The target is a biotin/lipoyl-containing protein from Actinomycetes.

Target sequence: MEKHGTPSEFDASPTWRLVVAPFKGIVKQSAVRAGDTLAPGTEVAVVESHRDRQPVTVPHGGTVVEWLVEDGDPVAPGMPLLRIHPQGAV

Starting minibinder sequence: SLEELAARIAAEGVPSRELLRRRIDELEREAEEIEGQARDPEDRKILRRLIRQALKFGREAEAQVGEGQASSARQAVRTFAVLLIVLAEVARSQ

A model of the two together, with the target as the first chain:
Amino acid sequence: MEKHGTPSEFDASPTWRLVVAPFKGIVKQSAVRAGDTLAPGTEVAVVESHRDRQPVTVPHGGTVVEWLVEDGDPVAPGMPLLRIHPQGAV
Amino acid sequence: SLEELAARIAAEGVPSRELLRRRIDELEREAEEIEGQARDPEDRKILRRLIRQALKFGREAEAQVGEGQASSARQAVRTFAVLLIVLAEVARSQ
Repeated sequence: MEKHGTPSEFDASPTWRLVVAPFKGIVKQSAVRAGDTLAPGTEVAVVESHRDRQPVTVPHGGTVVEWLVEDGDPVAPGMPLLRIHPQGAV
Repeated sequence: SLEELAARIAAEGVPSRELLRRRIDELEREAEEIEGQARDPEDRKILRRLIRQALKFGREAEAQVGEGQASSARQAVRTFAVLLIVLAEVARSQ
């Protein structure tokens, strides 16, 4: 039997990742929806302020689990927008 | 207050299941007051959605602590805290 000196199965890393807002603004959702498979680099949203707009991408791709905001919601840095199931997650 | 609640969540790391339940109950009790800070019905809907998502992540953290999944719980707690911070900012701007 292998020793449990490694992290236990109860402490396994999460299989989901959060896509978060890069700065304060208003989120504009793309058309992606739960169940969609996203290629690396896919733009899933834009965060807009009156002086800036910044696309939000999924650098490793994955499958959309759920939106955590709706189009037009106010957001702040670190606020989750989308939960994804990344490819290759353990 | 909402800011105090967010700060307590952020400071506790991965709280016990019982502490998470207590924090979730506090948010549930304050929900109507927080929503009532918005005069505009559309802003009230935004606050309600933020509260719903914060409760969702608080409950996920509670469940993951109960199952001994500390890594997953940490992510959910962090998300819970960020959502509480955004709630405070949106409510204050009303």

The structures and binding outcomes here are all computed predictions, with no measured affinities behind them.

## Step 1: Leu83Gln

Introduced into the starting design, our first baseline, Leu83Gln produces no net change in predicted binding. Leu83, on the binder's fourth helix, rests against target Met79, whereas glutamine only grazes Met79 and Pro80. Loosening this hydrophobic contact apparently costs little in this pose. The baseline keeps leucine.

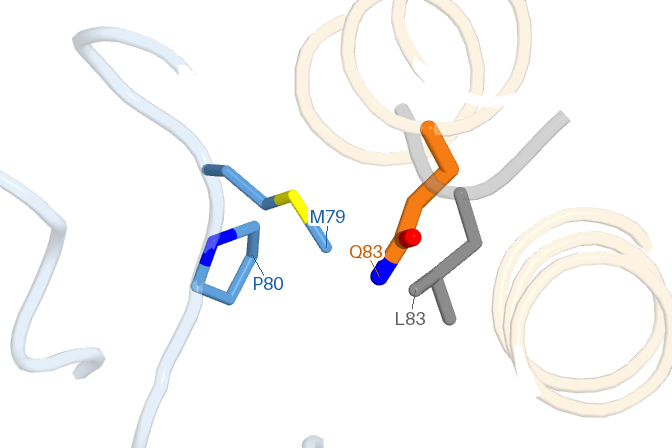
Leu83Gln beside target Met79 and Pro80, with the old side chain in gray, the new one in orange and target residues in blue. In every panel, a dashed line is a polar contact in that particular model; the discussion ignores those that don't recur across predictions.

## Step 2: Ala70Arg

Following Ala70Arg, predicted binding is essentially unaltered. Neither side chain at this helix 4 position keeps a stable contact with the target, so the added charge has no lasting partner. Elsewhere, binder Phe57 trades its packing on target Arg83 for Pro80. The mutation is not kept.

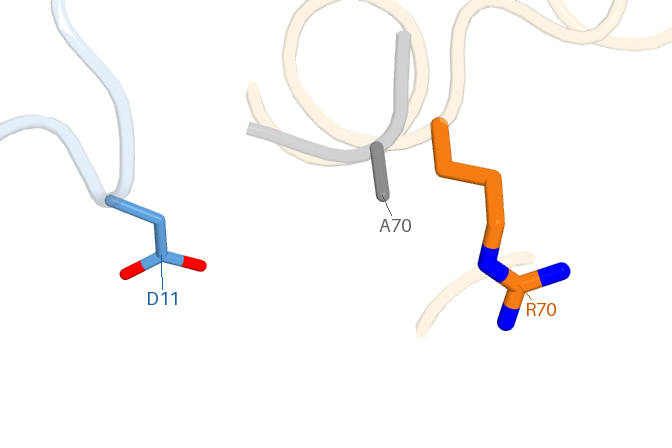
Ala70Arg, shown with target Asp11.

## Step 3: Phe57Leu

For the modelled complex, Phe57Leu is a strongly affinity-reducing change. In the baseline, this helix 3 phenylalanine lies against Leu18, Leu68 and Arg83 of the target. With leucine, the binder can no longer be placed reliably. There are thus no new contacts to inspect, but a smaller aliphatic group probably cannot cover the surface that the flat ring spans. Phenylalanine stays.

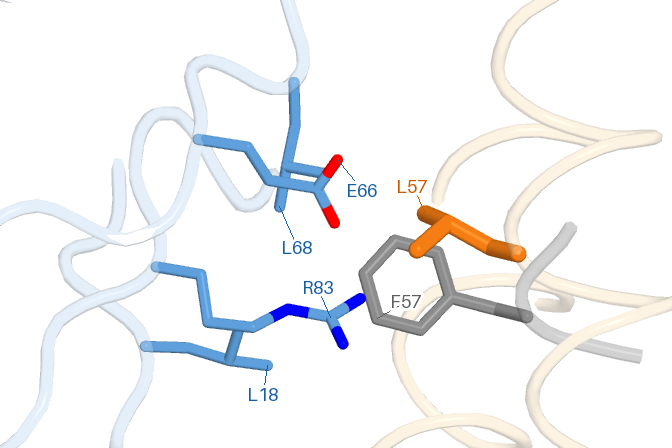
Phe57Leu with target Leu18, Glu66, Leu68 and Arg83.

## Step 4: Ile46Thr

Ile46Thr has no appreciable effect on predicted binding. Both residues sit against target Pro74 from helix 3, and in the variant binder Val86 also reaches target Ala76. Threonine is smaller and more polar but shares isoleucine's β-branched shape, which may be enough for this contact. The baseline is unchanged.

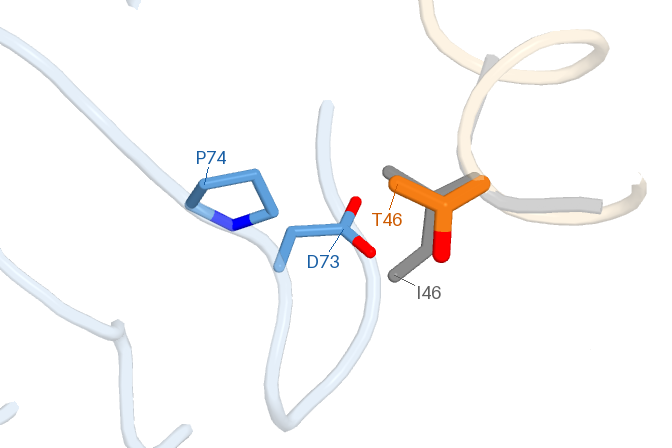
Ile46Thr next to target Asp73 and Pro74.

## Step 5: Ser72Met

With Ser72Met introduced, the computed affinity holds steady. The helix 4 serine brushes target Pro14, and methionine brushes Trp16 instead. The longer hydrophobic chain never settles against the indole ring, so it probably buries little extra surface. Serine is retained.

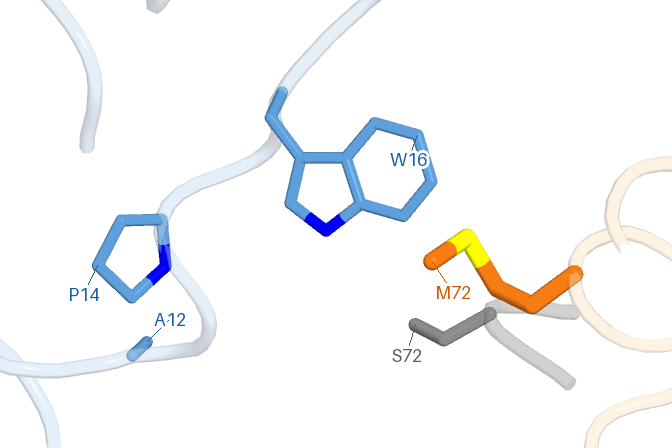
Ser72Met with target Ala12, Pro14 and Trp16.

## Step 6: Ala70Val

As for Ala70Val, the binder is expected to bind about as well as before. Like alanine and arginine, valine forms no persistent contact from this position, which seems to lie outside the working interface. The baseline keeps alanine.

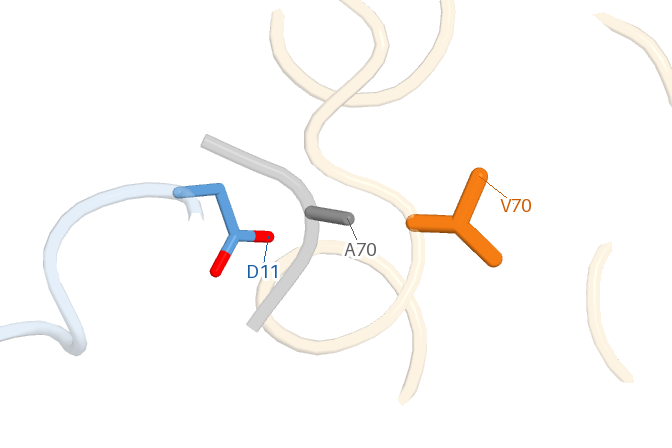
Ala70Val, shown with target Asp11.

## Step 7: Val82Ile

Introduced into the baseline, Val82Ile produces no real change in modelled binding. The helix 4 valine leans on target Met79, and isoleucine extends that contact to Gly78. Binder Gln53 also gains a hydrogen bond to the backbone of target Leu68. These additions bring no evident benefit, and the mutation is set aside.

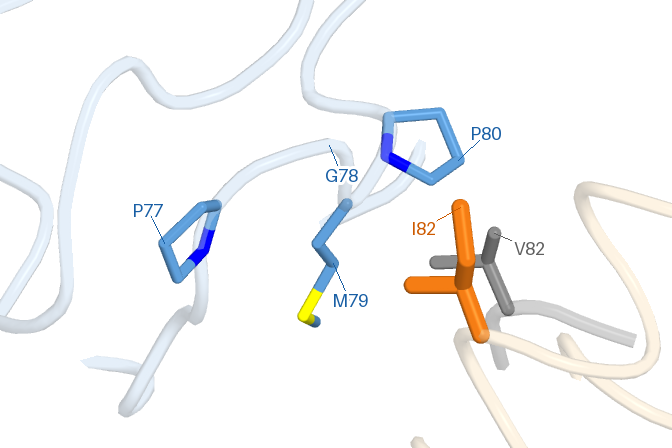
Val82Ile beside target Pro77, Gly78, Met79 and Pro80.

## Step 8: Thr79Ala

Following Thr79Ala, predicted binding is greatly enhanced. Threonine, on helix 4, contacts both Leu18 and Pro80 of the target. Alanine touches only Pro80, and binder Phe57 now packs against that proline too.

A plausible reading is that threonine crowds this hydrophobic patch and brings a poorly suited hydroxyl into it. A lone methyl group would relieve both problems and let the neighbouring ring settle. Thr79Ala becomes the new baseline.

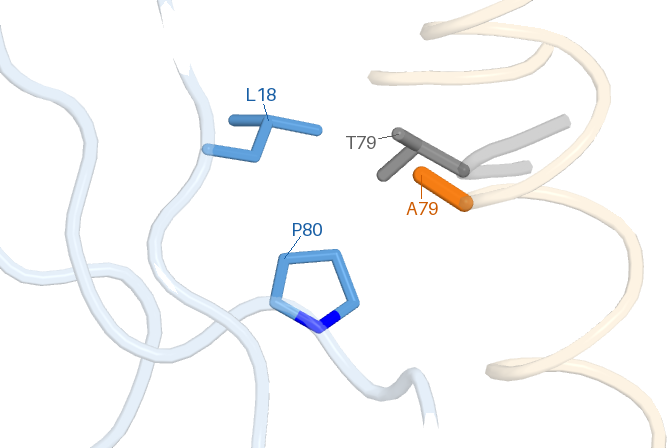
Thr79Ala with target Leu18 and Pro80.

## Step 9: Leu50Phe

In the modelled complex, Leu50Phe is an affinity-neutral change. Leucine on helix 3 only skims target Met79, while phenylalanine lies against both Met79 and Asp73. A ring suits methionine but is a poor companion for a carboxylate, so the effects may cancel. The baseline remains the Thr79Ala design.

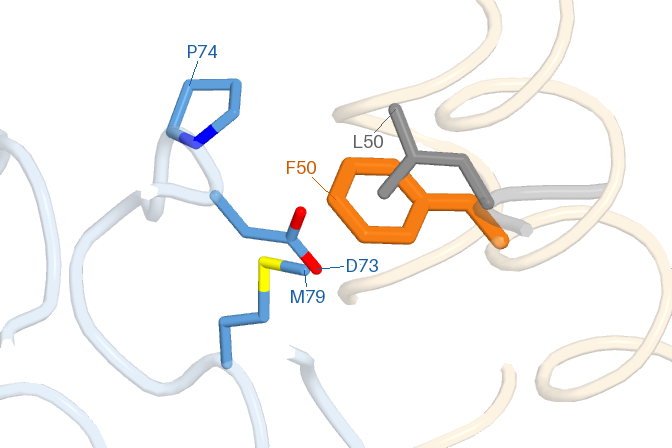
Leu50Phe near target Asp73, Pro74 and Met79.

## Step 10: Gln75Asn

Gln75Asn weakens predicted binding. In the current baseline, this helix 4 glutamine hydrogen-bonds to the backbone of target Trp16. Asparagine packs against Trp16 but loses the bond. It offers the same amide on a chain one carbon shorter, which suggests that reach matters here. Glutamine stays.

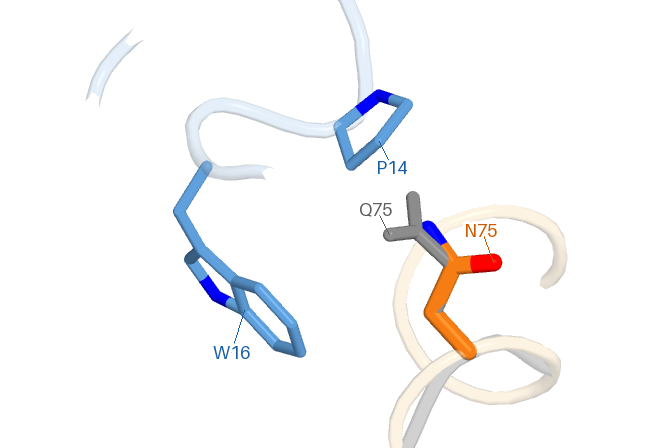
Gln75Asn with target Pro14 and Trp16, the old binder superimposed on the new pose.

## Step 11: Gln75Ile

With Gln75Ile introduced, the computed affinity falls sharply. Isoleucine makes nonpolar contact with target Trp16 and Leu18, but its side chain cannot hydrogen-bond to the Trp16 backbone. The packing does not appear to make up for that loss, perhaps because a polar backbone group is left without a partner. The mutation is dropped.

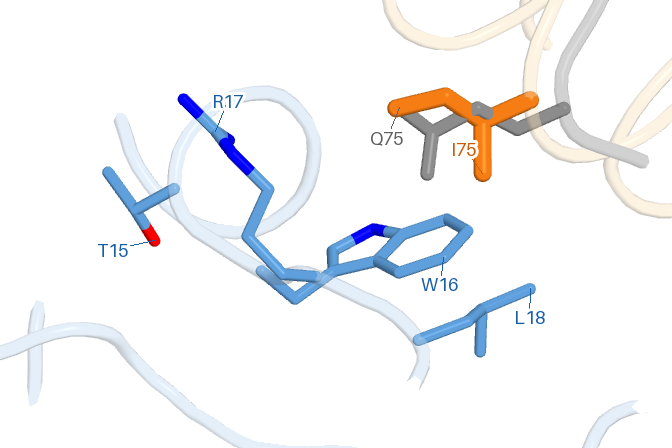
Gln75Ile beside target Thr15, Trp16, Arg17 and Leu18.

## Step 12: Gln75Met

As for Gln75Met, the binder is predicted to bind far worse. Methionine has roughly the length and flexibility of glutamine and rests against target Trp16, yet the backbone hydrogen bond is again missing. Together with the asparagine and isoleucine results, this suggests that the site needs both the amide and the length to deliver it. The baseline keeps Gln75.

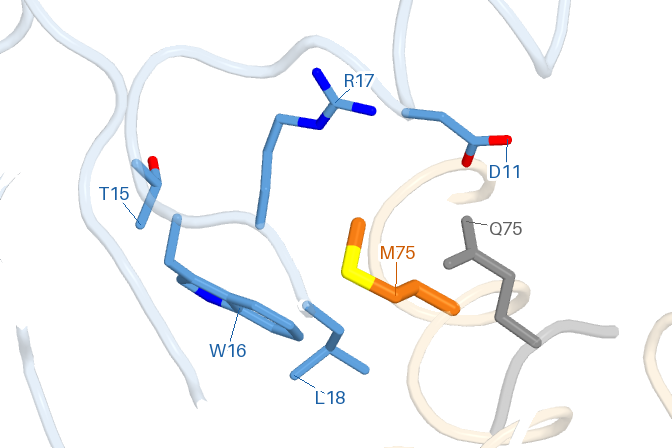
Gln75Met with target Asp11, Thr15, Trp16, Arg17 and Leu18.

## Step 13: Val82Ala

Introduced into the baseline, Val82Ala produces no net change in expected binding. Alanine preserves the contacts with target Gly78 and Met79 that valine makes in this design. Binder Val86 also reaches target Pro74 and Val75, and binder Glu89 forms a salt bridge with target Lys24. As with isoleucine, changing the size of this nonpolar side chain rearranges contacts without a clear payoff. Valine remains in the baseline.

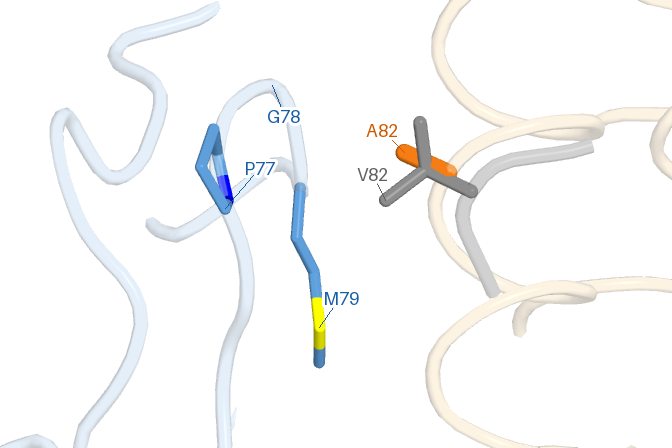
Val82Ala next to target Pro77, Gly78 and Met79.

## Step 14: Phe57Tyr

Following Phe57Tyr, predicted binding is severely reduced. The baseline phenylalanine nestles among target Leu18, Leu68, Pro80 and Arg83, whereas the tyrosine variant yields no trustworthy binding arrangement. The added hydroxyl may clash or be buried without a partner. Since leucine also fares badly, the site seems selective for the size and nonpolar character of a plain phenyl ring. Phe57 is retained.

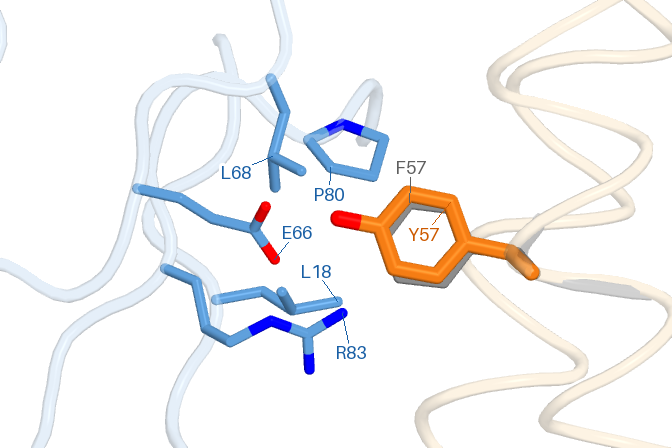
Phe57Tyr superimposed on the earlier design's pose, with target Leu18, Glu66, Leu68, Pro80 and Arg83.

## Step 15: Val82Gln

For the modelled complex, Val82Gln is a strongly affinity-enhancing change. Valine sits against target Gly78 and Met79, but glutamine holds no lasting contact with the target, and the binder shifts its pose. Helix 3 makes new contacts: binder Glu42 packs against target Pro74, while binder Asp43 and Lys45 form salt bridges with target Lys24 and Asp73, respectively. In exchange, binder Arg49, Gln53 and Phe57 give up their packing on target Glu70, Leu68 and Pro80, in that order.

The benefit therefore looks indirect. Isoleucine and alanine both stay on the Gly78–Met79 surface, whereas a longer polar side chain may let go of it and allow better charge pairing elsewhere. Val82Gln joins Thr79Ala in the baseline.

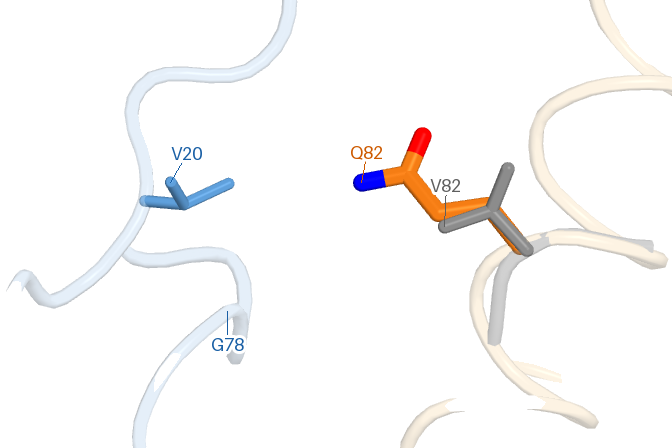
Val82Gln with target Val20 and Gly78, the old binder superimposed on the new pose.

## Step 16: Leu83Ile

Leu83Ile greatly weakens predicted binding. Leucine now rests on target Pro80, as does isoleucine, so the local contact alone does not explain the result. The pose moves again, however, and the newly gained contacts of binder Glu42, Asp43 and Lys45 all disappear.

Branching next to the backbone may alter how helix 4 seats on the proline. Glutamine, which lacks that branch, is tolerated in step 1, although in a different pose. The baseline keeps leucine.

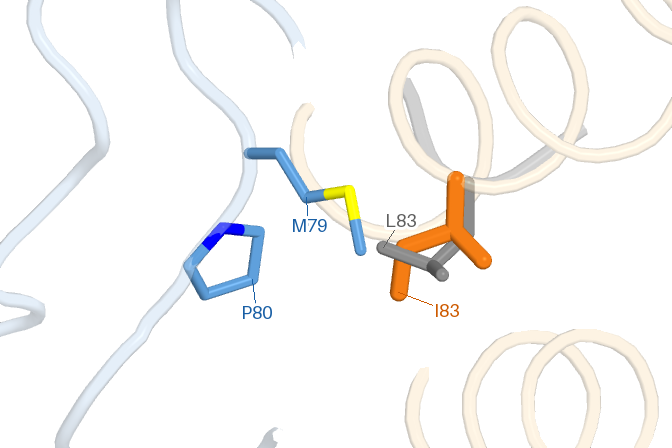
Leu83Ile with target Met79 and Pro80, the old binder superimposed on the new pose.

## Step 17: Arg49Lys

With Arg49Lys introduced, the computed affinity stays about level. The helix 3 arginine lies along target Val69 and Met79 and forms a salt bridge with Asp73. Lysine keeps the bridge and the Met79 contact, and packs on Asp73 in place of Val69. A positive charge on a long aliphatic stem seems to suffice. Arginine stays in the baseline.

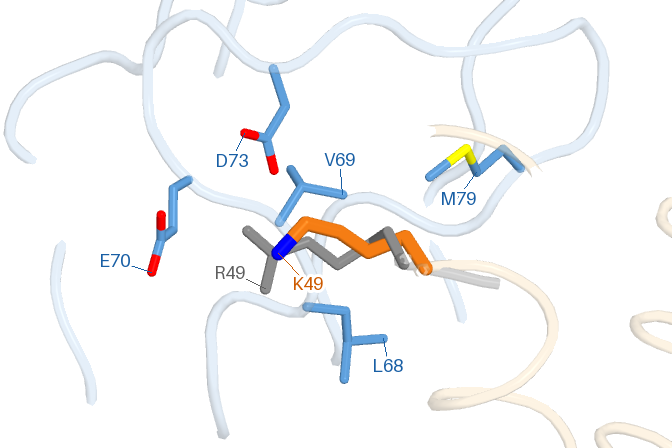
Arg49Lys among target Leu68, Val69, Glu70, Asp73 and Met79.

## Step 18: Ala70Leu

As for Ala70Leu, the binder ends up with much the same predicted affinity. Even in the shifted pose, neither alanine nor leucine engages the target consistently, in line with the arginine and valine results. The mutation is not carried forward.

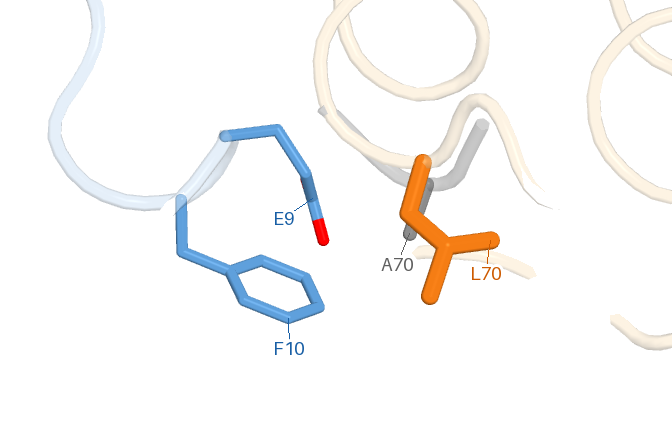
Ala70Leu, shown with target Glu9 and Phe10.

## Step 19: Val86Thr

Introduced into the baseline, Val86Thr produces no net change in predicted binding. Valine, late in helix 4, sits against target Gly78, while the similarly shaped threonine only lightly touches Pro77, Gly78 and Met79. Binder Arg49 also loses contact with target Val69. The light contact suggests a position at the rim, where a hydroxyl costs little. The baseline is unchanged.

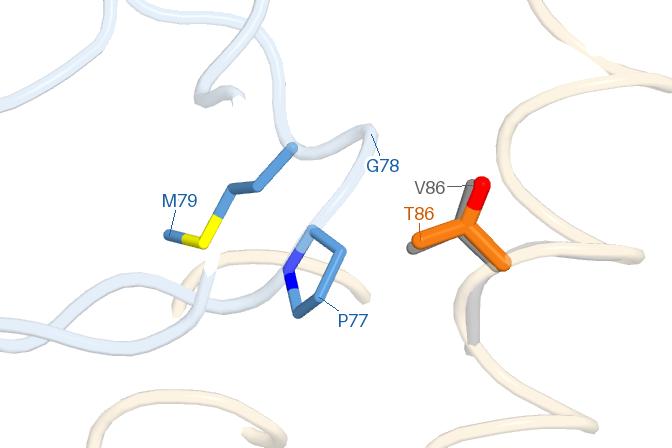
Val86Thr beside target Pro77, Gly78 and Met79.

## The final design

The best design overall is Thr79Ala + Val82Gln. It is predicted to bind far better than the starting design, and its interface is modelled with confidence.

Final sequence: SLEELAARIAAEGVPSRELLRRRIDELEREAEEIEGQARDPEDRKILRRLIRQALKFGREAEAQVGEGQASSARQAVRAFAQLLIVLAEVARSQ

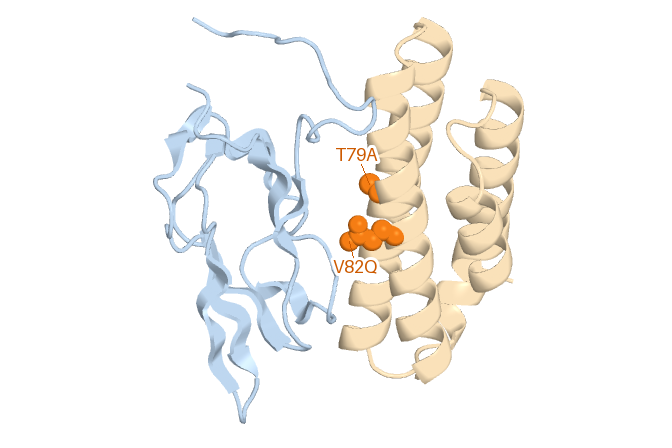
The whole final complex, with the target in pale blue, the binder in pale orange and the side chains that differ from the start as orange spheres.

## What this target wants

The predictions favor a closely fitted nonpolar centre with a polar anchor beside it. Binder position 57 does best with phenylalanine, which in the final pose lies against target Trp16 and Leu18. Position 79, now also against Trp16, favors a small alanine over threonine. Position 75 favors glutamine, which hydrogen-bonds to the backbone of target Thr15 and Trp16. Leucine at 83 covers target Pro80, and glutamine at 82 is associated with the preferred pose despite having no stable contact of its own.

Along helix 3, the favored pose pairs binder Asp43 with target Lys24, binder Lys45 and Arg49 with target Asp73, binder Lys56 with target Glu66, and binder Glu60 with target Arg83. Binder Gln53 hydrogen-bonds to the backbone of target Leu68 and Pro80. Of these binder positions only 49 is varied, and it accepts lysine as well as arginine, so the value of the others is inferred from the structure.

The predictions argue against leucine or tyrosine at binder position 57, a shorter amide or a hydrophobic side chain at 75, and isoleucine at 83. The mutations tried at 46, 50, 70, 72 and 86 make little difference. Added contact alone is a poor guide here, since both predicted gains come from side chains that touch the target less than the ones they replace.